The target was a DUF3107 family protein from the Terrabacteria group: MSKPVNVRVGMASAREMELKVDDGDKLATDFEKAVADGQPLLWITDSKGHRHGLVVSKVAFLEIENDEERTGIGFSPS

The starting binder was a nanobody, numbered sequentially along its chain: QVQLQESGGGLVQAGGSLRLSCTASGRTDRIEIVGWFRQAPGKDREFVAAIDWETGGTDNAGSVKGRFTISRDNAKNTVYLQMNSLKPEDTAVYYCAAVDIESDKLGDPFDYWGQGTQVTVSS

Predicted complex (target, then binder):
């Protein structure tokens, strides 16, 4: 049914990671809420079940890709 | 170098309460986030709660939401985990951990770890 989507996470340090997640829209929503609420961490579970903790204040952008729509969501929390 | 020391662990009956403390020493100006993790025997270490050192913003794992509260006293370089309505499944070694302000780790940002304190909840 659902195929994992690629997500690229860019940090303020310019380091990047690429993950596959099952629900990119939920991830984008979770990240927006974390920023709005002042949440210090965002935990992402990848499609293999591994958990990744991100320091929200250090995320520069979050880019979610799919085969038919090439859209990115970039954030610079301050 | 940042050193973290947990205290406050012990034996408590189900339904009871316990407060853990994590006192930081050394280069405490380098701390951005302090968190609590726990590890039960035979299980992976799991995130419990975290607090931003400067802003006080918090995050709690769903399994402890509503029962555990993280707080800070920066004048004492100490973070607290207030644990209420304790259950036997909360039995674990609890670790304090901290994120360095210049950490560039991806996915696992915690740089400093305490030795752990045992919490045992009897039925």

All structures and outcomes here came from computer prediction, and none was measured in an assay.

## Mutant 1: G57->Q

Binder G57, in CDR2, barely reached target G38 and P40. With G57->Q, the modelled interaction stayed about the same, and the parent sequence (the best design so far) was kept. The glutamine packed against target G38, a contact probably too peripheral to matter.

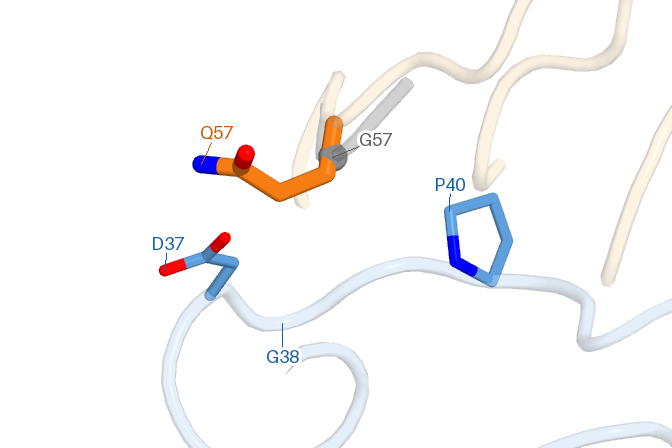
G57->Q near target D37, G38 and P40, with the old side chain gray, the new one orange and target residues blue. Only one of the repeated predictions is pictured each time, with dashes for its possible hydrogen bonds; the text goes by what most predictions agree on, which may be fewer bonds.

## Mutant 2: L106->F

In CDR3, L106 lay against target M11, E16 and M17. L106->F was expected neither to help nor to hurt, and was not kept. The ring reached target V9, M17, L19, H52 and L54, but binder S103 lost its hydrogen bond to the target K58 backbone contact region, perhaps offsetting the wider packing.

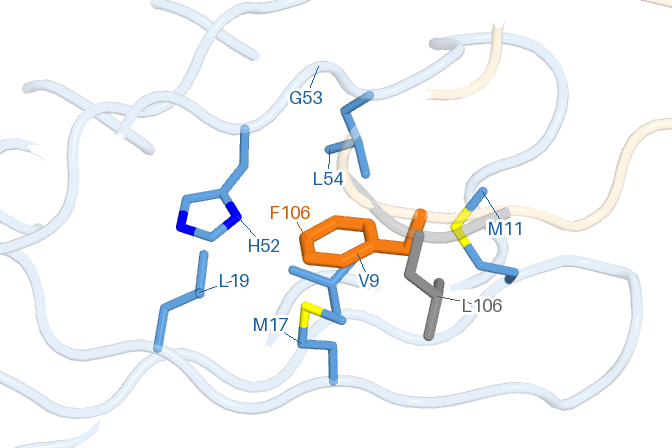
L106->F among target V9, M11, M17, L19, H52 and L54.

## Mutant 3: L106->I and F110->W

L106->I altered the same leucine, while F110->W enlarged a CDR3 ring resting on target L41. The modelled interaction was essentially unchanged, so the parent sequence stood. Isoleucine kept the leucine's partners and added target R15, while tryptophan still met only L41. Both apparently did much the same job as their predecessors.

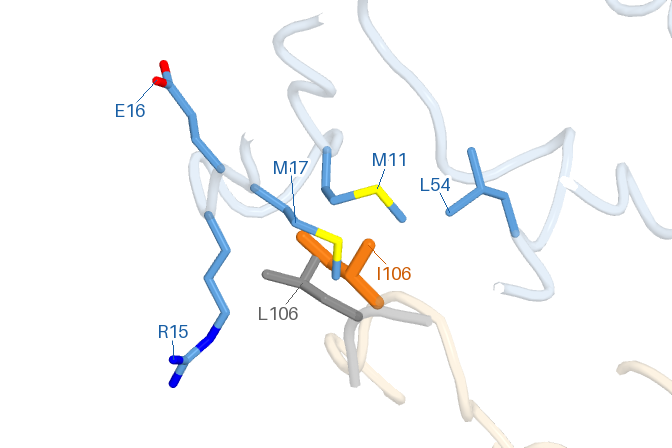
L106->I beside target M11, R15, E16 and M17.

## Mutant 4: D52->G and F110->R

D52->G removed a CDR2 side chain that grazed target P40, and F110->R replaced the ring on target L41. Together they were expected to help, and the mutant became the parent sequence.

G52 still grazed P40, and R110 sat near the like charge of target R15, so neither explained the gain directly. The pose shifted: binder D59 gained a hydrogen bond to target W43, and binder D104 gained packing on M11 and a backbone bond with V55. The salt bridge from binder E32 to target K58 was among the losses.

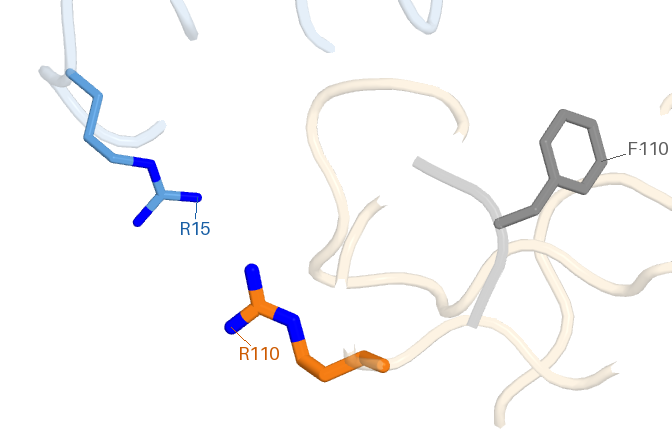
F110->R near target R15, with the old binder laid onto the new pose.

## Mutant 5: T58->V and D59->L

In CDR2, T58 skimmed target G38, Q39 and P40, while D59 packed on P40 and hydrogen-bonded to W43. With T58->V and D59->L, the modelled interaction got stronger, and both changes were carried forward. V58 remained marginal, but L59 covered target Q39, P40 and L41. A nonpolar side chain plausibly suited this patch better than a carboxylate, although neither change was tested alone.

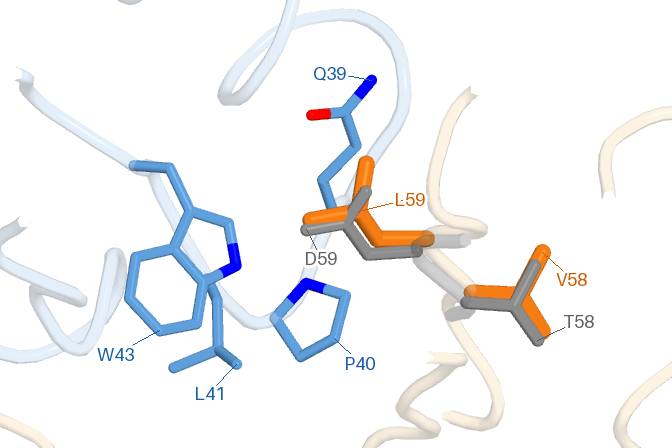
D59->L and T58->V beside target Q39, P40, L41 and W43.

## Mutant 6: G52->K and V99->T

G52->K and V99->T altered residues in faint contact with target P40 and V55, respectively. The pair was expected to hurt greatly and was dropped. K52 only brushed target P40 and S57, T99 had no steady partner, and binder E32 regained its salt bridge. These contacts did not account for so large a loss.

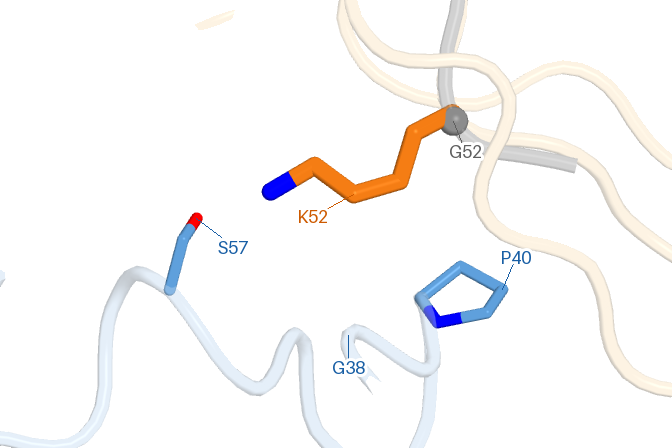
G52->K near target G38, P40 and S57.

## Mutant 7: G57->S and V58->T

G57->S and V58->T put hydroxyl groups on two CDR2 residues at the fringe of the target's G38 to P40 loop. The modelled interaction got weaker, and the parent sequence was retained. S57 hydrogen-bonded to the target G38 backbone, while T58 grazed only P40. An exposed hydrogen bond may have added little, since water offered similar partners.

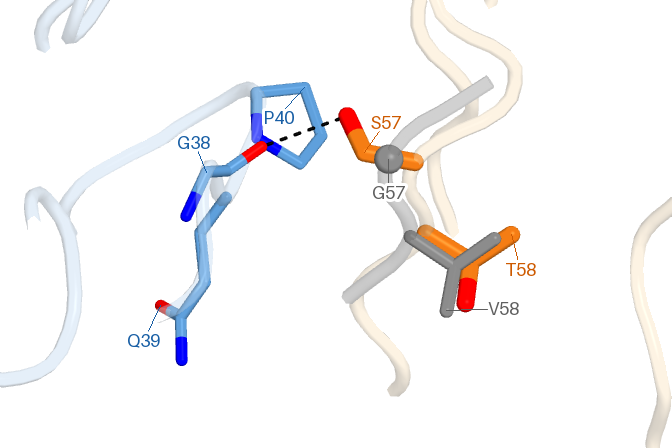
G57->S and V58->T alongside target G38, Q39 and P40.

## Mutant 8: E32->Y and D104->K

E32, in CDR1, hydrogen-bonded to target S57. D104, in CDR3, formed a salt bridge with target R15, bonded to S13 and the V55 backbone, and packed on M11. Combining E32->Y with D104->K made the modelled interaction far weaker, and the mutant was discarded. No reliable pose emerged. Lysine facing R15 could have turned attraction into repulsion, but the tyrosine may also have contributed.

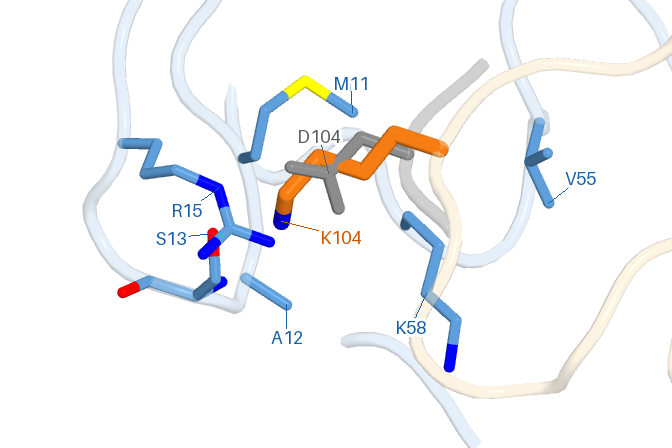
D104->K near target M11, S13, R15 and V55, with the mutant laid onto the earlier design's pose.

## Mutant 9: S103->W

S103, in CDR3, made only glancing contact with target V55 and K58. S103->W was expected to hurt badly and was not adopted. The tryptophan still hardly reached either residue. Binder K105 gained a hydrogen bond to target H52, but D104 lost its bond to target S13 and L106 left target W43. In this pose, the ring seemed to disturb the loop without finding a place to pack.

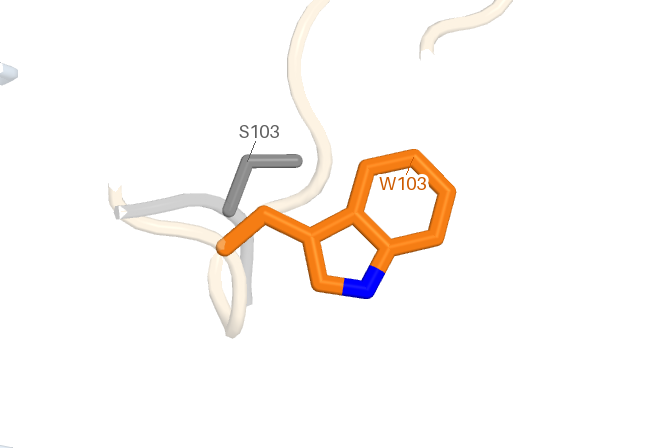
S103->W, with no target residue close enough to be drawn.

## Mutant 10: L106->R

In the current parent sequence, L106 packed on target L41 and W43 and shared a backbone hydrogen bond with G53. After L106->R, the modelled interaction became much weaker, and leucine stayed. The mutant could not be placed on the target with confidence, probably because a charged group was costly to bury against nonpolar side chains.

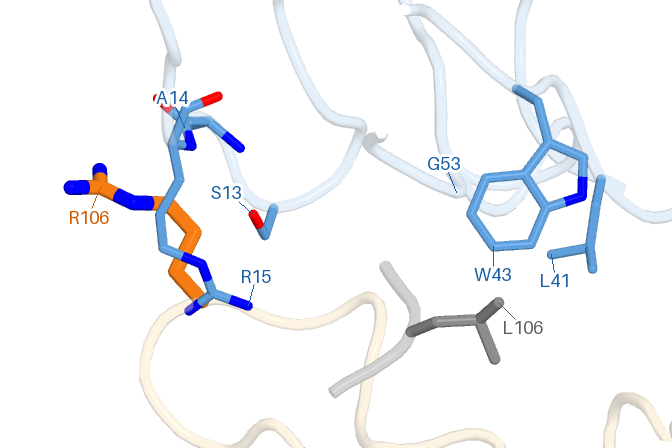
L106->R near target R15, L41, W43 and G53, with the mutant laid onto the earlier design's pose.

## Mutant 11: E32->D

E32->D shortened the acid that hydrogen-bonded to target S57. It made no clear difference to the modelled interaction and was left aside. The aspartate only skimmed target V55 and S57, suggesting that the hydrogen bond was worth little in this pose.

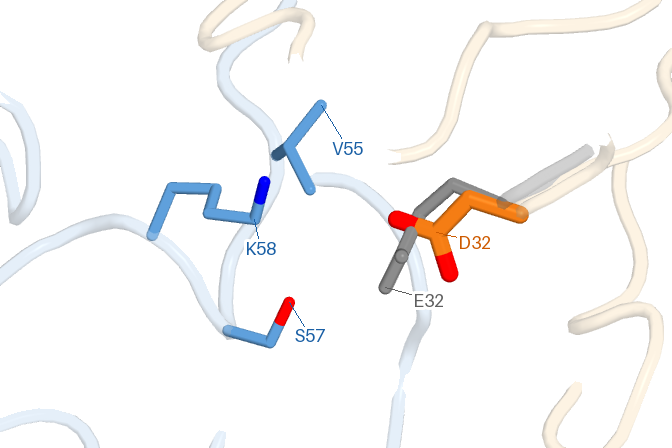
E32->D near target V55, S57 and K58.

## Mutant 12: E32->Q and I33->E

E32->Q neutralized the partner of target S57, and I33->E charged a CDR1 residue nestled against target P40, L41 and V55. These changes were expected to hurt, so neither was kept. Q32 made only faint contacts, and E33 retained just P40. Lost nonpolar packing was a likely cause, though the missing charge at 32 could not be excluded.

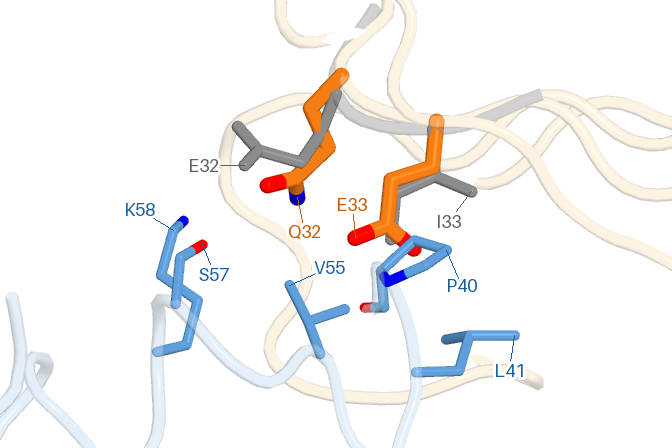
I33->E and E32->Q beside target P40, L41, V55, S57 and K58.

## Mutant 13: G52->N and L59->M

G52 hardly met target P40, whereas L59 covered Q39, P40 and L41. With G52->N and L59->M, the modelled interaction held roughly level, leaving the parent sequence in place. Asparagine packed on P40, and methionine kept the leucine's partners, consistent with a patch that accepted either nonpolar chain.

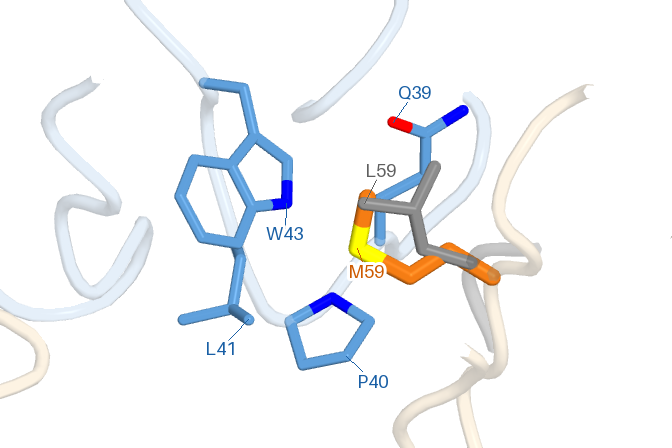
L59->M against target Q39, P40, L41 and W43.

## Mutant 14: R110->F

R110->F restored the original ring in place of the arginine lying near target R15. The modelled interaction got stronger, and this mutant became the parent sequence.

F110 packed on target L41 again, binder E32 recovered its salt bridge with K58, and binder L106 returned to M17, although a few other contacts were lost. Trading charge repulsion for nonpolar packing probably helped. This also hinted that mutant 4 had gained despite its arginine, though the surrounding sequence had since changed.

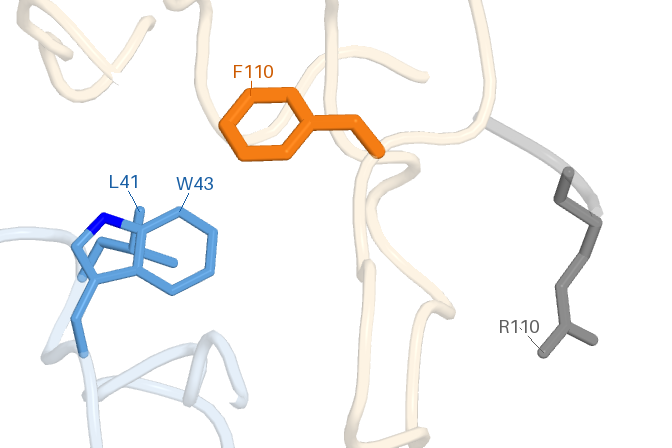
R110->F near target L41 and W43, with the old binder laid onto the new pose.

## Mutant 15: L106->M

L106 now rested on target M17, L19 and H52. L106->M was expected to hurt and was rejected. Methionine additionally reached target V9 and L54, but the binder lost the E32 salt bridge, D104's packing on target M11 and a backbone hydrogen bond between G107 and target H52. The longer chain may have nudged the loop out of position.

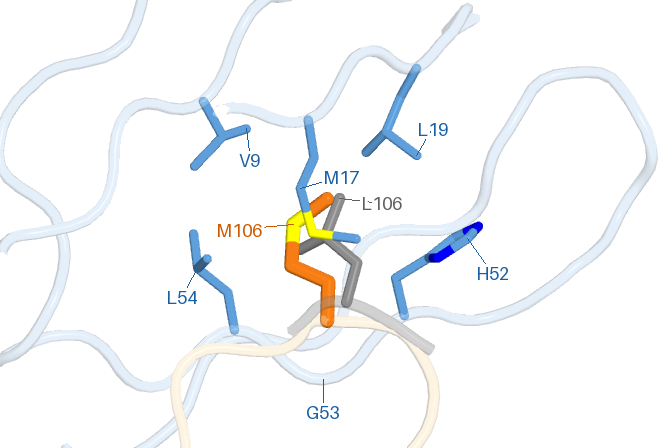
L106->M among target V9, M17, L19, H52 and L54.

## Mutant 16: V99->I

V99, in CDR3, lay just within reach of target V55. V99->I left the modelled interaction about where it was and was not retained. Isoleucine packed on V55 and binder F110 gained target W43, but binder P109 lost V55, so the packing seemed merely redistributed.

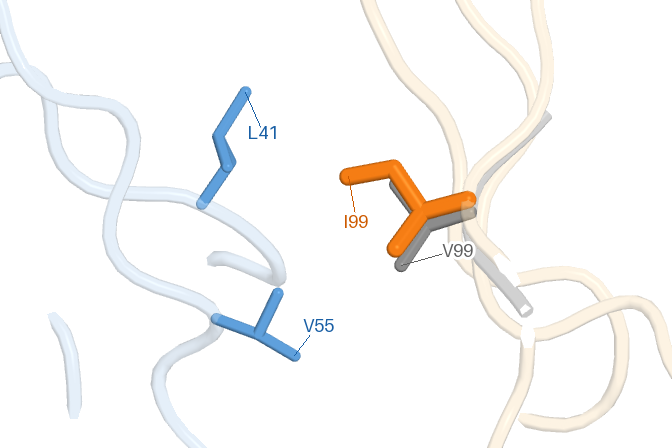
V99->I beside target L41 and V55.

## Mutant 17: S103->W

S103->W was tried again, this time on a serine that only brushed target K58. The change was expected to help and was carried forward.

The tryptophan packed against target M11, L54, V55, K58 and V59. Binder D104 traded its contacts with target M11 and S13 for a backbone hydrogen bond to R15, while binder I33 gained target L41 and P109 gained W43. This mutant differed from mutant 9 only in having F110 instead of R110. The phenylalanine presumably supported a pose in which the tryptophan could reach a largely nonpolar pocket.

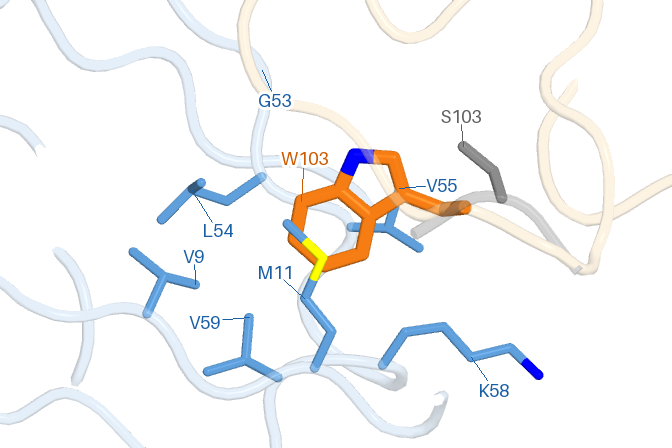
S103->W among target M11, L54, V55, K58 and V59.

## Mutant 18: I33->L and L106->I

I33 lay on target P40, L41 and V55, and L106 on M11, M17, L19 and H52. Swapping each for its isomer, I33->L and L106->I, weakened the modelled interaction, and the parent sequence was kept. L33 lost L41 and I106 held only M17, while binder D104 lost its bond to target R15. Branching apparently mattered in this pose, although the two effects were not separated.

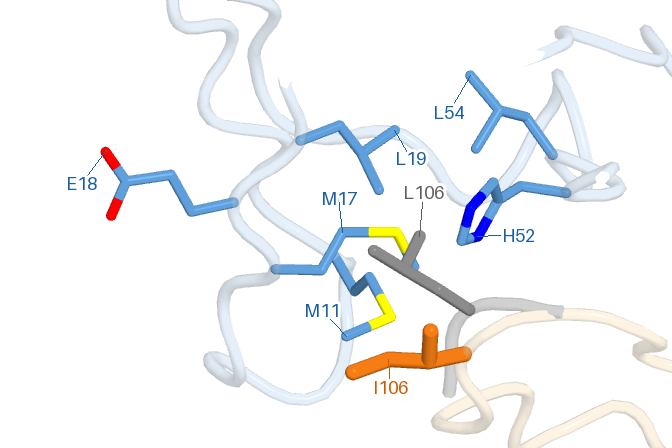
L106->I near target M11, M17, L19 and H52.

## What the predictions favored

The best design was mutant 17, with a confident predicted pose and a far stronger modelled interaction than the start: QVQLQESGGGLVQAGGSLRLSCTASGRTDRIEIVGWFRQAPGKDREFVAAIGWETGGVLNAGSVKGRFTISRDNAKNTVYLQMNSLKPEDTAVYYCAAVDIEWDKLGDPFDYWGQGTQVTVSS

It carried D52->G, T58->V, D59->L and S103->W, with position 110 back at phenylalanine.

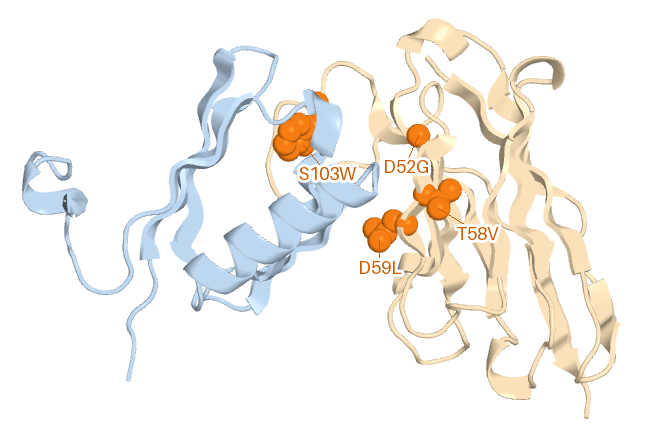
The final complex, with the target pale blue, the binder pale orange and side chains differing from the start as orange spheres.

The predictions favored nonpolar coverage of two target patches. Target P40, L41, W43 and V55 were covered by binder I33, L59, P109 and F110, together with framework F37 and F47. Position 59 accepted leucine or methionine, and 110 suited an aromatic ring. The patch around target M11, M17, L19, L54 and V59 favored leucine at binder 106 and tryptophan at 103, the latter helping with F110 but not with R110.

Polar contacts completed the interface: binder E32 met target S57 and K58, D104 bonded to R15, and G107 made backbone hydrogen bonds with H52 and G53. The predictions argued against arginine at 106 or 110 and, less directly because the changes came in pairs, against glutamate at 33 and lysine at 52 or 104. Extra contacts alone were not expected to help when they lay at the rim or displaced existing ones.